# Reshaping an Antibody Interface on an HK97 gp10 Family Phage Protein

The target was an HK97 gp10 family phage protein from Pseudomonadota, and the sequence used may be only one domain of it. The binder was an antibody Fv, made of a heavy and a light variable domain. Every structure and every outcome below was computed by a prediction model; nothing was tested at the bench.

Target sequence: MPVAVKLKGVEQEFAKKDRELTKFVNTSMRARAFQALGELKRVTPVDTGRARNSWSISKSGSYFRSSLGGVGSISPELLQPPSSLKIESLYVTNGVNYIDKLNAGSSQQAPSRFIESTVLRYFDIEGLVYLEVT

Starting antibody, heavy then light: VH: EVKLVESGGGLVQPGGSLKLSCAASGITFSKFEMSWVRQTPEKRLEWVAYISASGSYTYYPDTVKGRFTISRDNAKNSLYLQMSSLRSEDTAMYYCAREPSVIGYKWQGAVWGAGTTVTVSS VL: DIQMTQSPSSLSASLGGKVTITCKASQDVYETLAWYQHKPGKGPRLLIQYDEFLQPDIPSRFTGSGSGRDYSFSISNLEPEDIAIYYCLQHYSGRTFGGGTQLEIK

Residues are numbered sequentially along each chain, not by an antibody numbering scheme.

## The site

The antibody sat mainly on helical parts of the target. At the centre was an oily patch around target Leu21, Phe24 and Val25, bordered by target Thr27 and Ser28. Target Phe34 and Leu79 offered a second greasy surface, with target Arg30 and Arg32 close by. Acidic target residues Asp124 and Glu126 lay towards one edge.

In the starting model, the heavy chain covered the acidic edge and part of the oily patch. Heavy Ser52, Ser54 and Ser56 hydrogen-bonded to target Asp124, heavy Lys31 paired with target Glu126, and heavy Glu33 paired with target Arg32. Heavy Val102 and Trp107 rested on the patch, while heavy Tyr105 met target Phe14. The light chain reached the patch through Tyr50 and Phe53, and Phe34 through Tyr30 and Tyr92. Light Glu31 formed a salt bridge with target Arg30.

## Heavy serine 52 to threonine

Computed binding was essentially unchanged, so the starting antibody stayed the current lead. Heavy residue 52 is in CDR-H2, beside the target's acidic edge. Serine hydrogen-bonded to target Asp124; threonine kept that bond and also touched the same residue with its slightly larger side chain. Both carry a hydroxyl, which probably explains why the swap mattered so little.

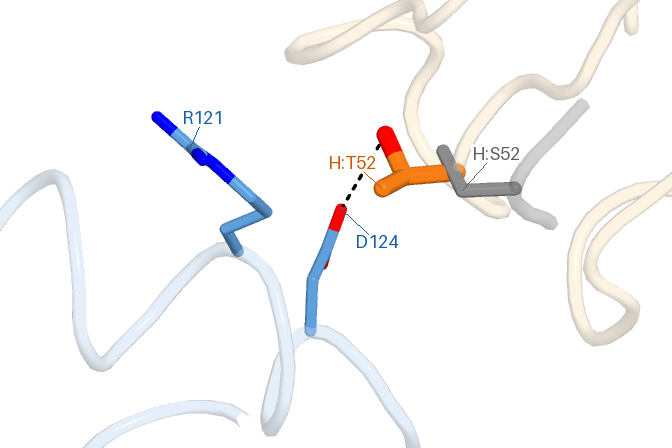
Heavy serine 52 to threonine, with the old side chain gray, the new one orange, and target residues Arg121 and Asp124 blue. Dashes in these pictures mark polar contacts in a single prediction; only those that persist from model to model count as bonds in the text.

## Light tyrosine 50 to serine

This mutant came out behind in the prediction, and tyrosine was kept. Light residue 50 is in CDR-L2, over the central helix. Tyrosine lay against target Phe24, Thr27 and Ser28 and hydrogen-bonded to Ser28. Serine touched only Thr27.

Neighbours shifted too. Light Phe53 lost target Lys23 and Pro82 but gained Glu20, heavy Tyr57 gained Tyr122, and the backbone hydrogen bond from light His91 to target Gln35 disappeared. The likeliest reason for the drop is that serine is too small to replace the broad aromatic surface of tyrosine.

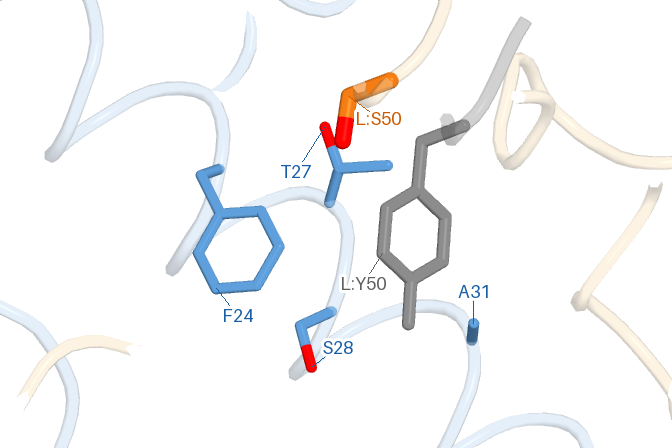
Light tyrosine 50 to serine, shown with target residues Phe24, Thr27, Ser28 and Ala31.

## Light tyrosine 92 to glycine

The swap was predicted to weaken binding, so the current lead did not change. Light residue 92, in CDR-L3, had its ring against target Phe34 and Gln35, and its backbone hydrogen-bonded to Gln35. Glycine, with no side chain beyond a hydrogen, kept only a marginal contact with Gln35. Light Glu31 also lost its contact with target Pro82. The loss of an aromatic side chain next to Phe34 plausibly accounts for the result.

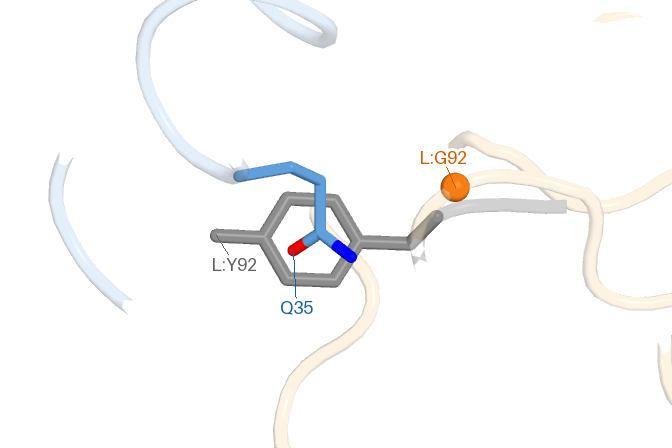
Light tyrosine 92 to glycine near target residue Gln35, with the old binder laid onto the new pose.

## Light phenylalanine 53 to leucine

By the model, this mutant was more likely to bind, and it became the current lead. Light residue 53 is in CDR-L2, at the edge of the oily patch. Phenylalanine had touched target Lys23, Phe24, Thr27 and Pro82; leucine held the first three and let go of Pro82.

Around it, heavy Pro100 gained a contact with target Phe24, while heavy Trp107 lost Leu21, light Glu31 lost Pro82 and light Gln49 lost Phe24. More contacts were lost than gained, so the contact list does not explain the improvement. One possibility is that a smaller oily side chain suited this spot better than a bulky ring.

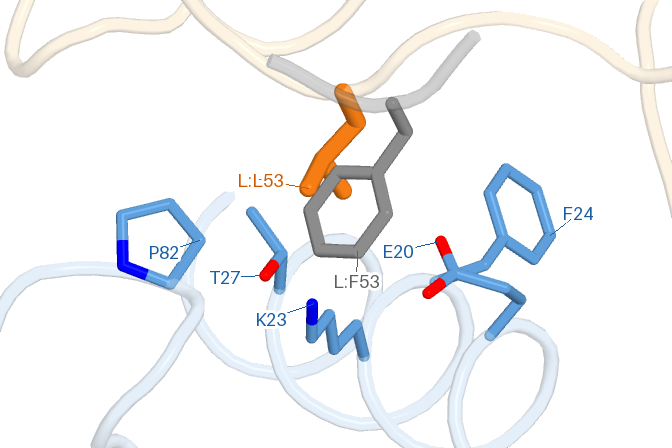
Light phenylalanine 53 to leucine, shown with target residues Glu20, Lys23, Phe24, Thr27 and Pro82.

## Heavy tyrosine 105 to serine

The model saw no real difference, and the lead kept its tyrosine. Heavy residue 105 is in CDR-H3. In the current lead its tyrosine rested on target Glu11 and Phe14; serine kept Phe14 and lost Glu11. Elsewhere, heavy Trp107 regained target Leu21, and the side chain of light Glu52 hydrogen-bonded to the backbone of target Ser83. The tyrosine ring apparently contributed little here that the prediction depended on.

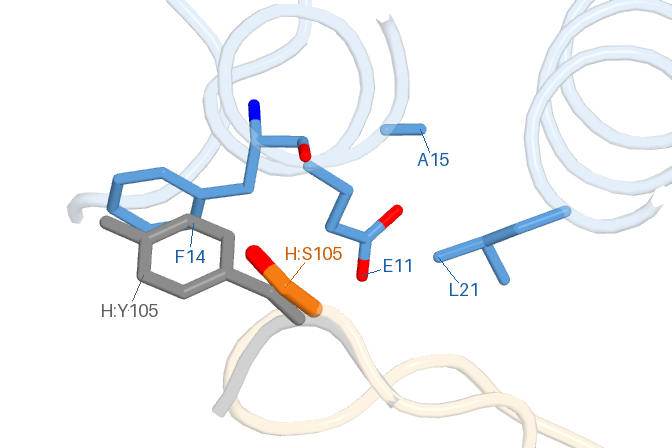
Heavy tyrosine 105 to serine, shown with target residues Glu11, Phe14, Ala15 and Leu21.

## Light leucine 53 to alanine

This second swap at light position 53 left predicted binding about level, and leucine remained. Alanine still touched target Lys23 and Phe24 but lost Thr27. Three contacts absent from the current lead returned: heavy Trp107 to target Leu21, light Glu31 to Pro82 and light Gln49 to Phe24. Light Tyr50, however, lost Ala31. Together with the previous swap here, this suggests that the position does not need a large side chain.

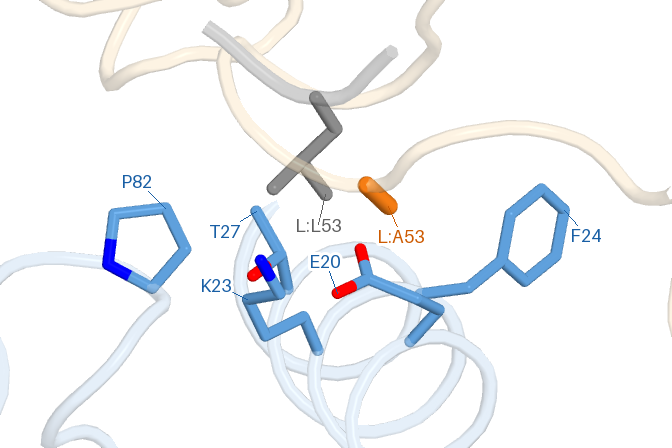
Light leucine 53 to alanine, shown with target residues Glu20, Lys23, Phe24, Thr27 and Pro82.

## Heavy serine 52 to glutamine

Computed binding held steady, and serine stayed in place. The new contacts were quite different, though. Serine's hydrogen bond to target Asp124 gave way to hydrogen bonds from the glutamine side chain to the backbone of target Leu120 and Arg121. Glutamine also touched Arg121 and Asp124, and the backbone of heavy Ala53 gained a hydrogen bond to Asp124. A longer polar side chain seems to have found replacement partners, with no net predicted gain.

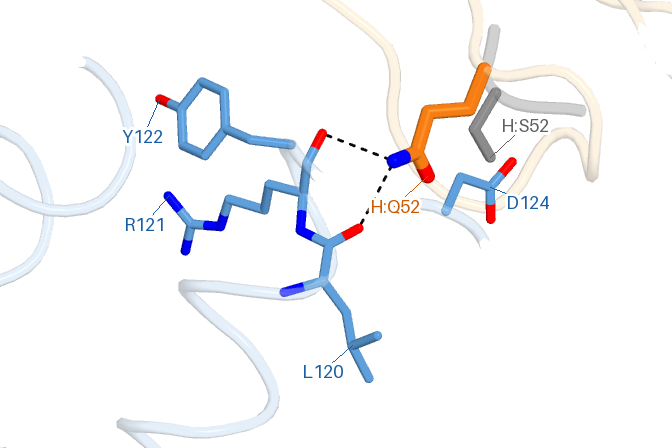
Heavy serine 52 to glutamine, shown with target residues Leu120, Arg121, Tyr122 and Asp124.

## Heavy tyrosine 57 to tryptophan

The mutant was predicted to bind about as well as the current lead, which was retained. Heavy residue 57 is in CDR-H2. Its tyrosine lay against target Leu120, Arg121 and Asp124; tryptophan kept the last two and lost Leu120. Light Glu31 picked up target Pro82. Both side chains are large and aromatic, which may be why exchanging them changed so little.

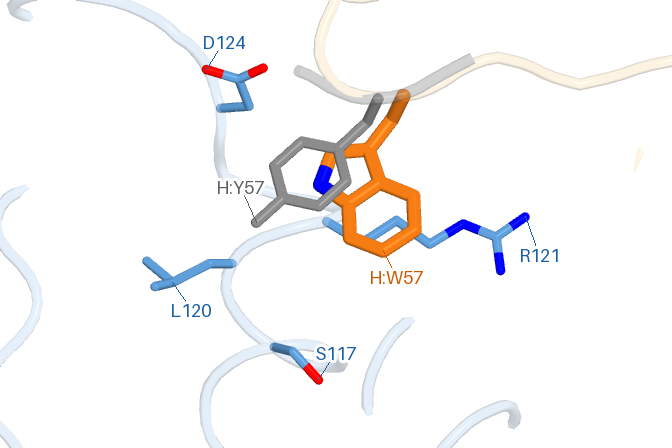
Heavy tyrosine 57 to tryptophan, shown with target residues Ser117, Leu120, Arg121 and Asp124.

## Heavy tyrosine 105 to asparagine

Again there was no clear change in expected binding, and the lead stood. Asparagine, like serine before it, stayed on target Phe14 and gave up Glu11. Heavy Trp107 gained target Leu21, light Glu31 gained Pro82, and the side chain of light Glu52 bonded to the backbone of Ser83, while heavy Pro100 lost Phe24. A small polar side chain was evidently tolerated at this position in the model.

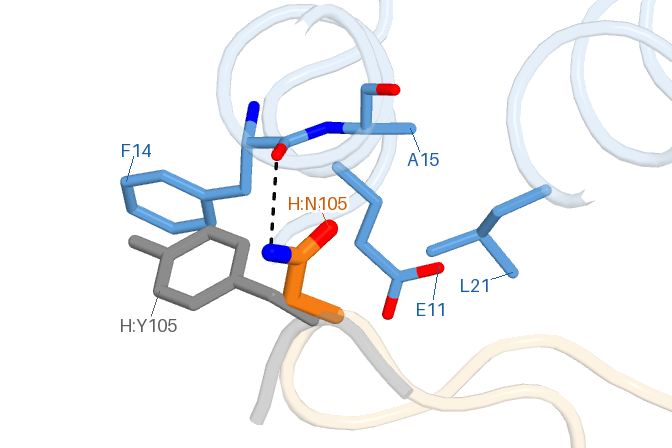
Heavy tyrosine 105 to asparagine, shown with target residues Glu11, Phe14, Ala15 and Leu21.

## Light tyrosine 50 to methionine

This swap was expected to hurt badly, and tyrosine was retained. In the current lead, light Tyr50 touched target Phe24, Thr27, Ser28 and Ala31 and hydrogen-bonded to Ser28. With methionine, the model could not settle on a reliable placement of the antibody, so there are no new contacts to interpret. Methionine is oily and fairly large, but it has neither an aromatic ring nor a hydroxyl. Serine has a hydroxyl but no ring, and it also fell short, so the ring is the feature missing from both.

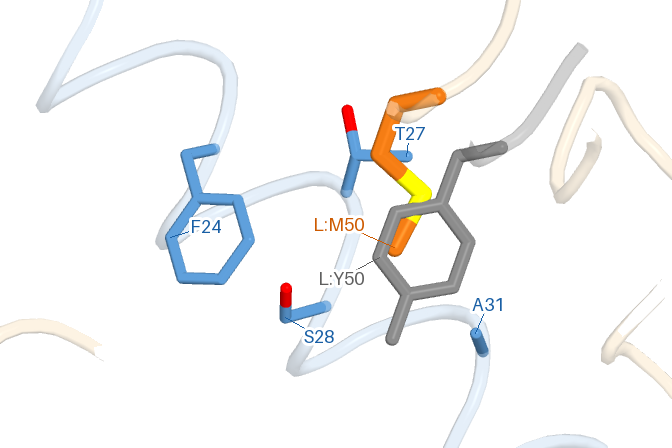
Light tyrosine 50 to methionine, shown with target residues Phe24, Thr27, Ser28 and Ala31.

## Heavy tyrosine 105 to glutamine

Predicted binding barely moved, and the lead was unchanged. Glutamine kept target Phe14 and lost Glu11, the same pattern seen with serine and asparagine. The one gain elsewhere was a hydrogen bond from the backbone of heavy Thr58 to target Arg121. Across three polar replacements, contact with Phe14 persisted, which may be why none of them stood apart from tyrosine.

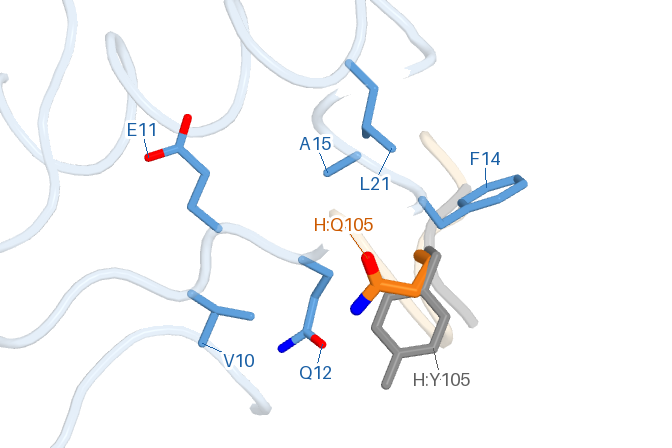
Heavy tyrosine 105 to glutamine, shown with target residues Val10, Glu11, Gln12, Phe14, Ala15 and Leu21.

## Light glutamate 31 to tyrosine

This mutant came out ahead in the prediction and became the current lead, with leucine 53 carried along. Light residue 31 is in CDR-L1. The salt bridge that glutamate made in the starting model had faded to a marginal contact with target Arg30 in the lead. Tyrosine instead lay across Arg30, Phe34 and Leu79. The backbone hydrogen bond from light Tyr92 to target Gln35 was lost, yet the balance was favourable. An aromatic side chain probably suits this largely oily surface better than a charged one.

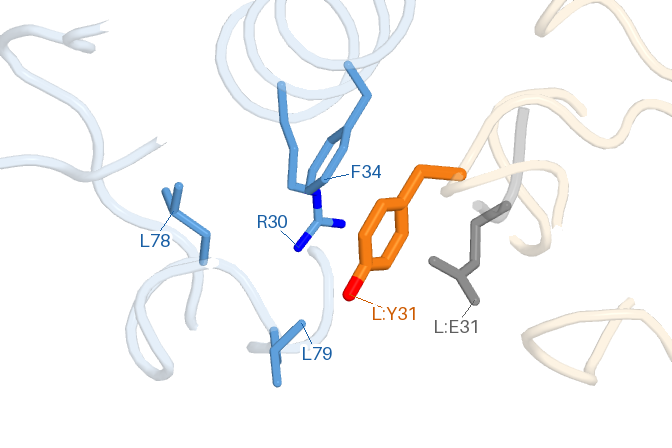
Light glutamate 31 to tyrosine, shown with target residues Arg30, Phe34, Leu78 and Leu79.

## Heavy serine 52 to leucine

The swap was predicted to be neutral, and serine was kept. Leucine cannot hydrogen-bond through its side chain, and the contact with target Asp124 vanished; it touched Arg121 instead. Heavy Tyr57 also lost Leu120. Since the prediction did not fall, the bond from residue 52 to Asp124 seems dispensable, perhaps because other heavy-chain residues also reach that aspartate.

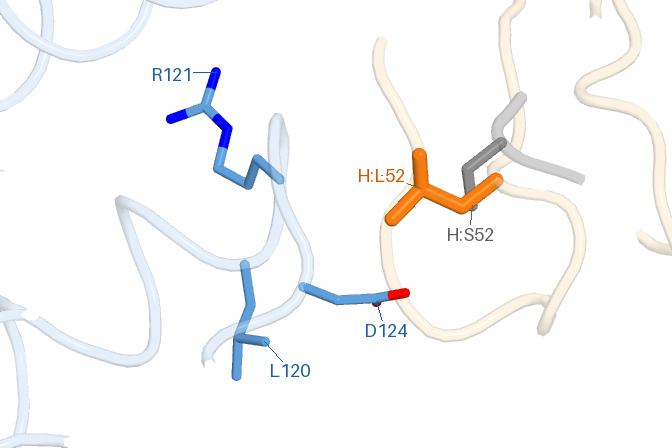
Heavy serine 52 to leucine, shown with target residues Leu120, Arg121 and Asp124.

## Light serine 93 to glutamine

No meaningful shift in computed binding followed, and serine stayed. Light residue 93, in CDR-L3, was only marginally in contact with target Arg42. Glutamine, being longer and polar, hydrogen-bonded to that arginine and lay against it. Why this added contact brought no predicted benefit is not clear from the model.

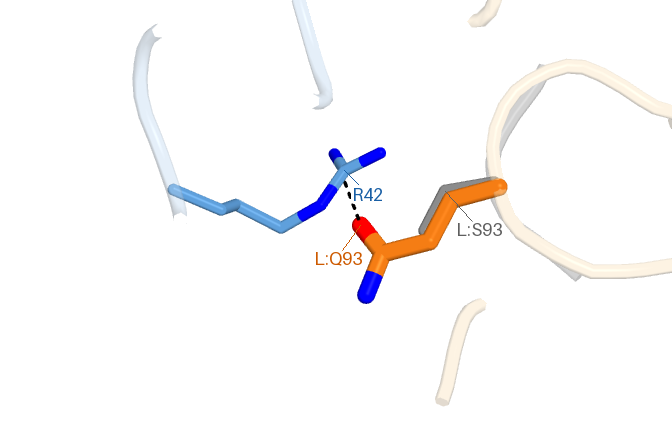
Light serine 93 to glutamine, shown with target residue Arg42.

## Heavy isoleucine 103 to leucine

The model ranked this mutant level with the current lead, which kept isoleucine. Heavy residue 103 is in CDR-H3, but neither side chain made a consistent contact with the target. Exchanging two oily side chains of similar size away from the interface would be expected to matter little.

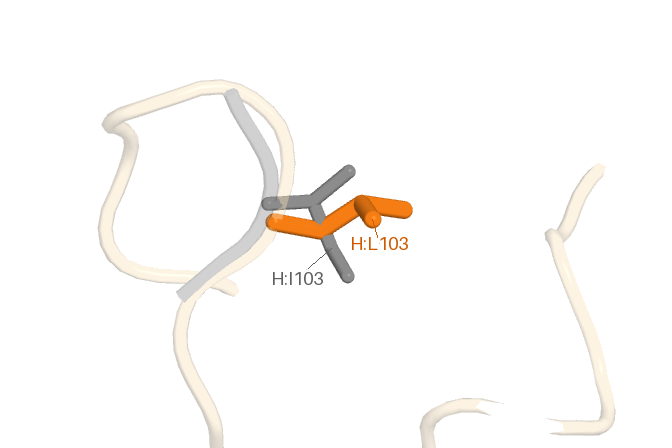
Heavy isoleucine 103 to leucine, with no target residue close enough to be drawn.

## The resulting antibody

The best design carried two swaps, both in the light chain: phenylalanine 53 to leucine and glutamate 31 to tyrosine. It was predicted to bind far better than the starting antibody, and the model was confident of its interface.

Final antibody, heavy then light: VH: EVKLVESGGGLVQPGGSLKLSCAASGITFSKFEMSWVRQTPEKRLEWVAYISASGSYTYYPDTVKGRFTISRDNAKNSLYLQMSSLRSEDTAMYYCAREPSVIGYKWQGAVWGAGTTVTVSS VL: DIQMTQSPSSLSASLGGKVTITCKASQDVYYTLAWYQHKPGKGPRLLIQYDELLQPDIPSRFTGSGSGRDYSFSISNLEPEDIAIYYCLQHYSGRTFGGGTQLEIK

Light Tyr30, Tyr31 and Tyr92 gathered around target Phe34, while light Tyr50 held the central helix and kept its hydrogen bond to Ser28. On the heavy chain, Ser52 and Ser54 bonded to target Asp124, Glu33 paired with Arg32, and Pro100, Val102 and Trp107 covered the oily patch.

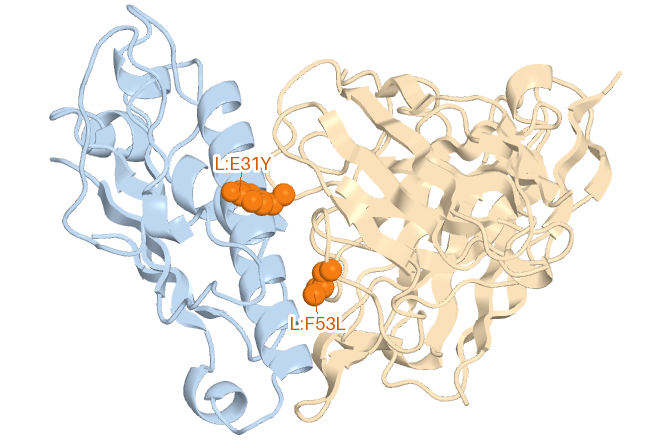
The whole final complex, with the target pale blue, the binder pale orange, and the side chains that differ from the start shown as orange spheres.

## What this target wants from a binder

The predictions favor an aromatic light chain surface. Light position 50 had the strictest demand: tyrosine was preferred, and neither a small polar side chain nor a flexible oily one replaced it. At light 92, tyrosine was favored over glycine, though no other replacement was tried. At light 31, facing target Arg30, Phe34 and Leu79, tyrosine was favored over glutamate. Light 53 is better served by a modest oily side chain than by phenylalanine; leucine and alanine scored alike.

Other positions were forgiving. Heavy 52 accepted small, polar and oily side chains, heavy 105 accepted several polar ones, and heavy 57 accepted either large aromatic. Swaps at light 93 and heavy 103 also changed little, so these positions offer room to adjust other properties. Heavy Glu33, Ser54, Val102 and Trp107 made contacts in the final model but were never varied, so their importance remains open.

What the predictions advise against is stripping the aromatic ring from light 50 or the side chain from light 92. They also caution against counting contacts: a new hydrogen bond at light 93 brought no expected gain, and leucine at light 53 came out ahead despite touching less of the target.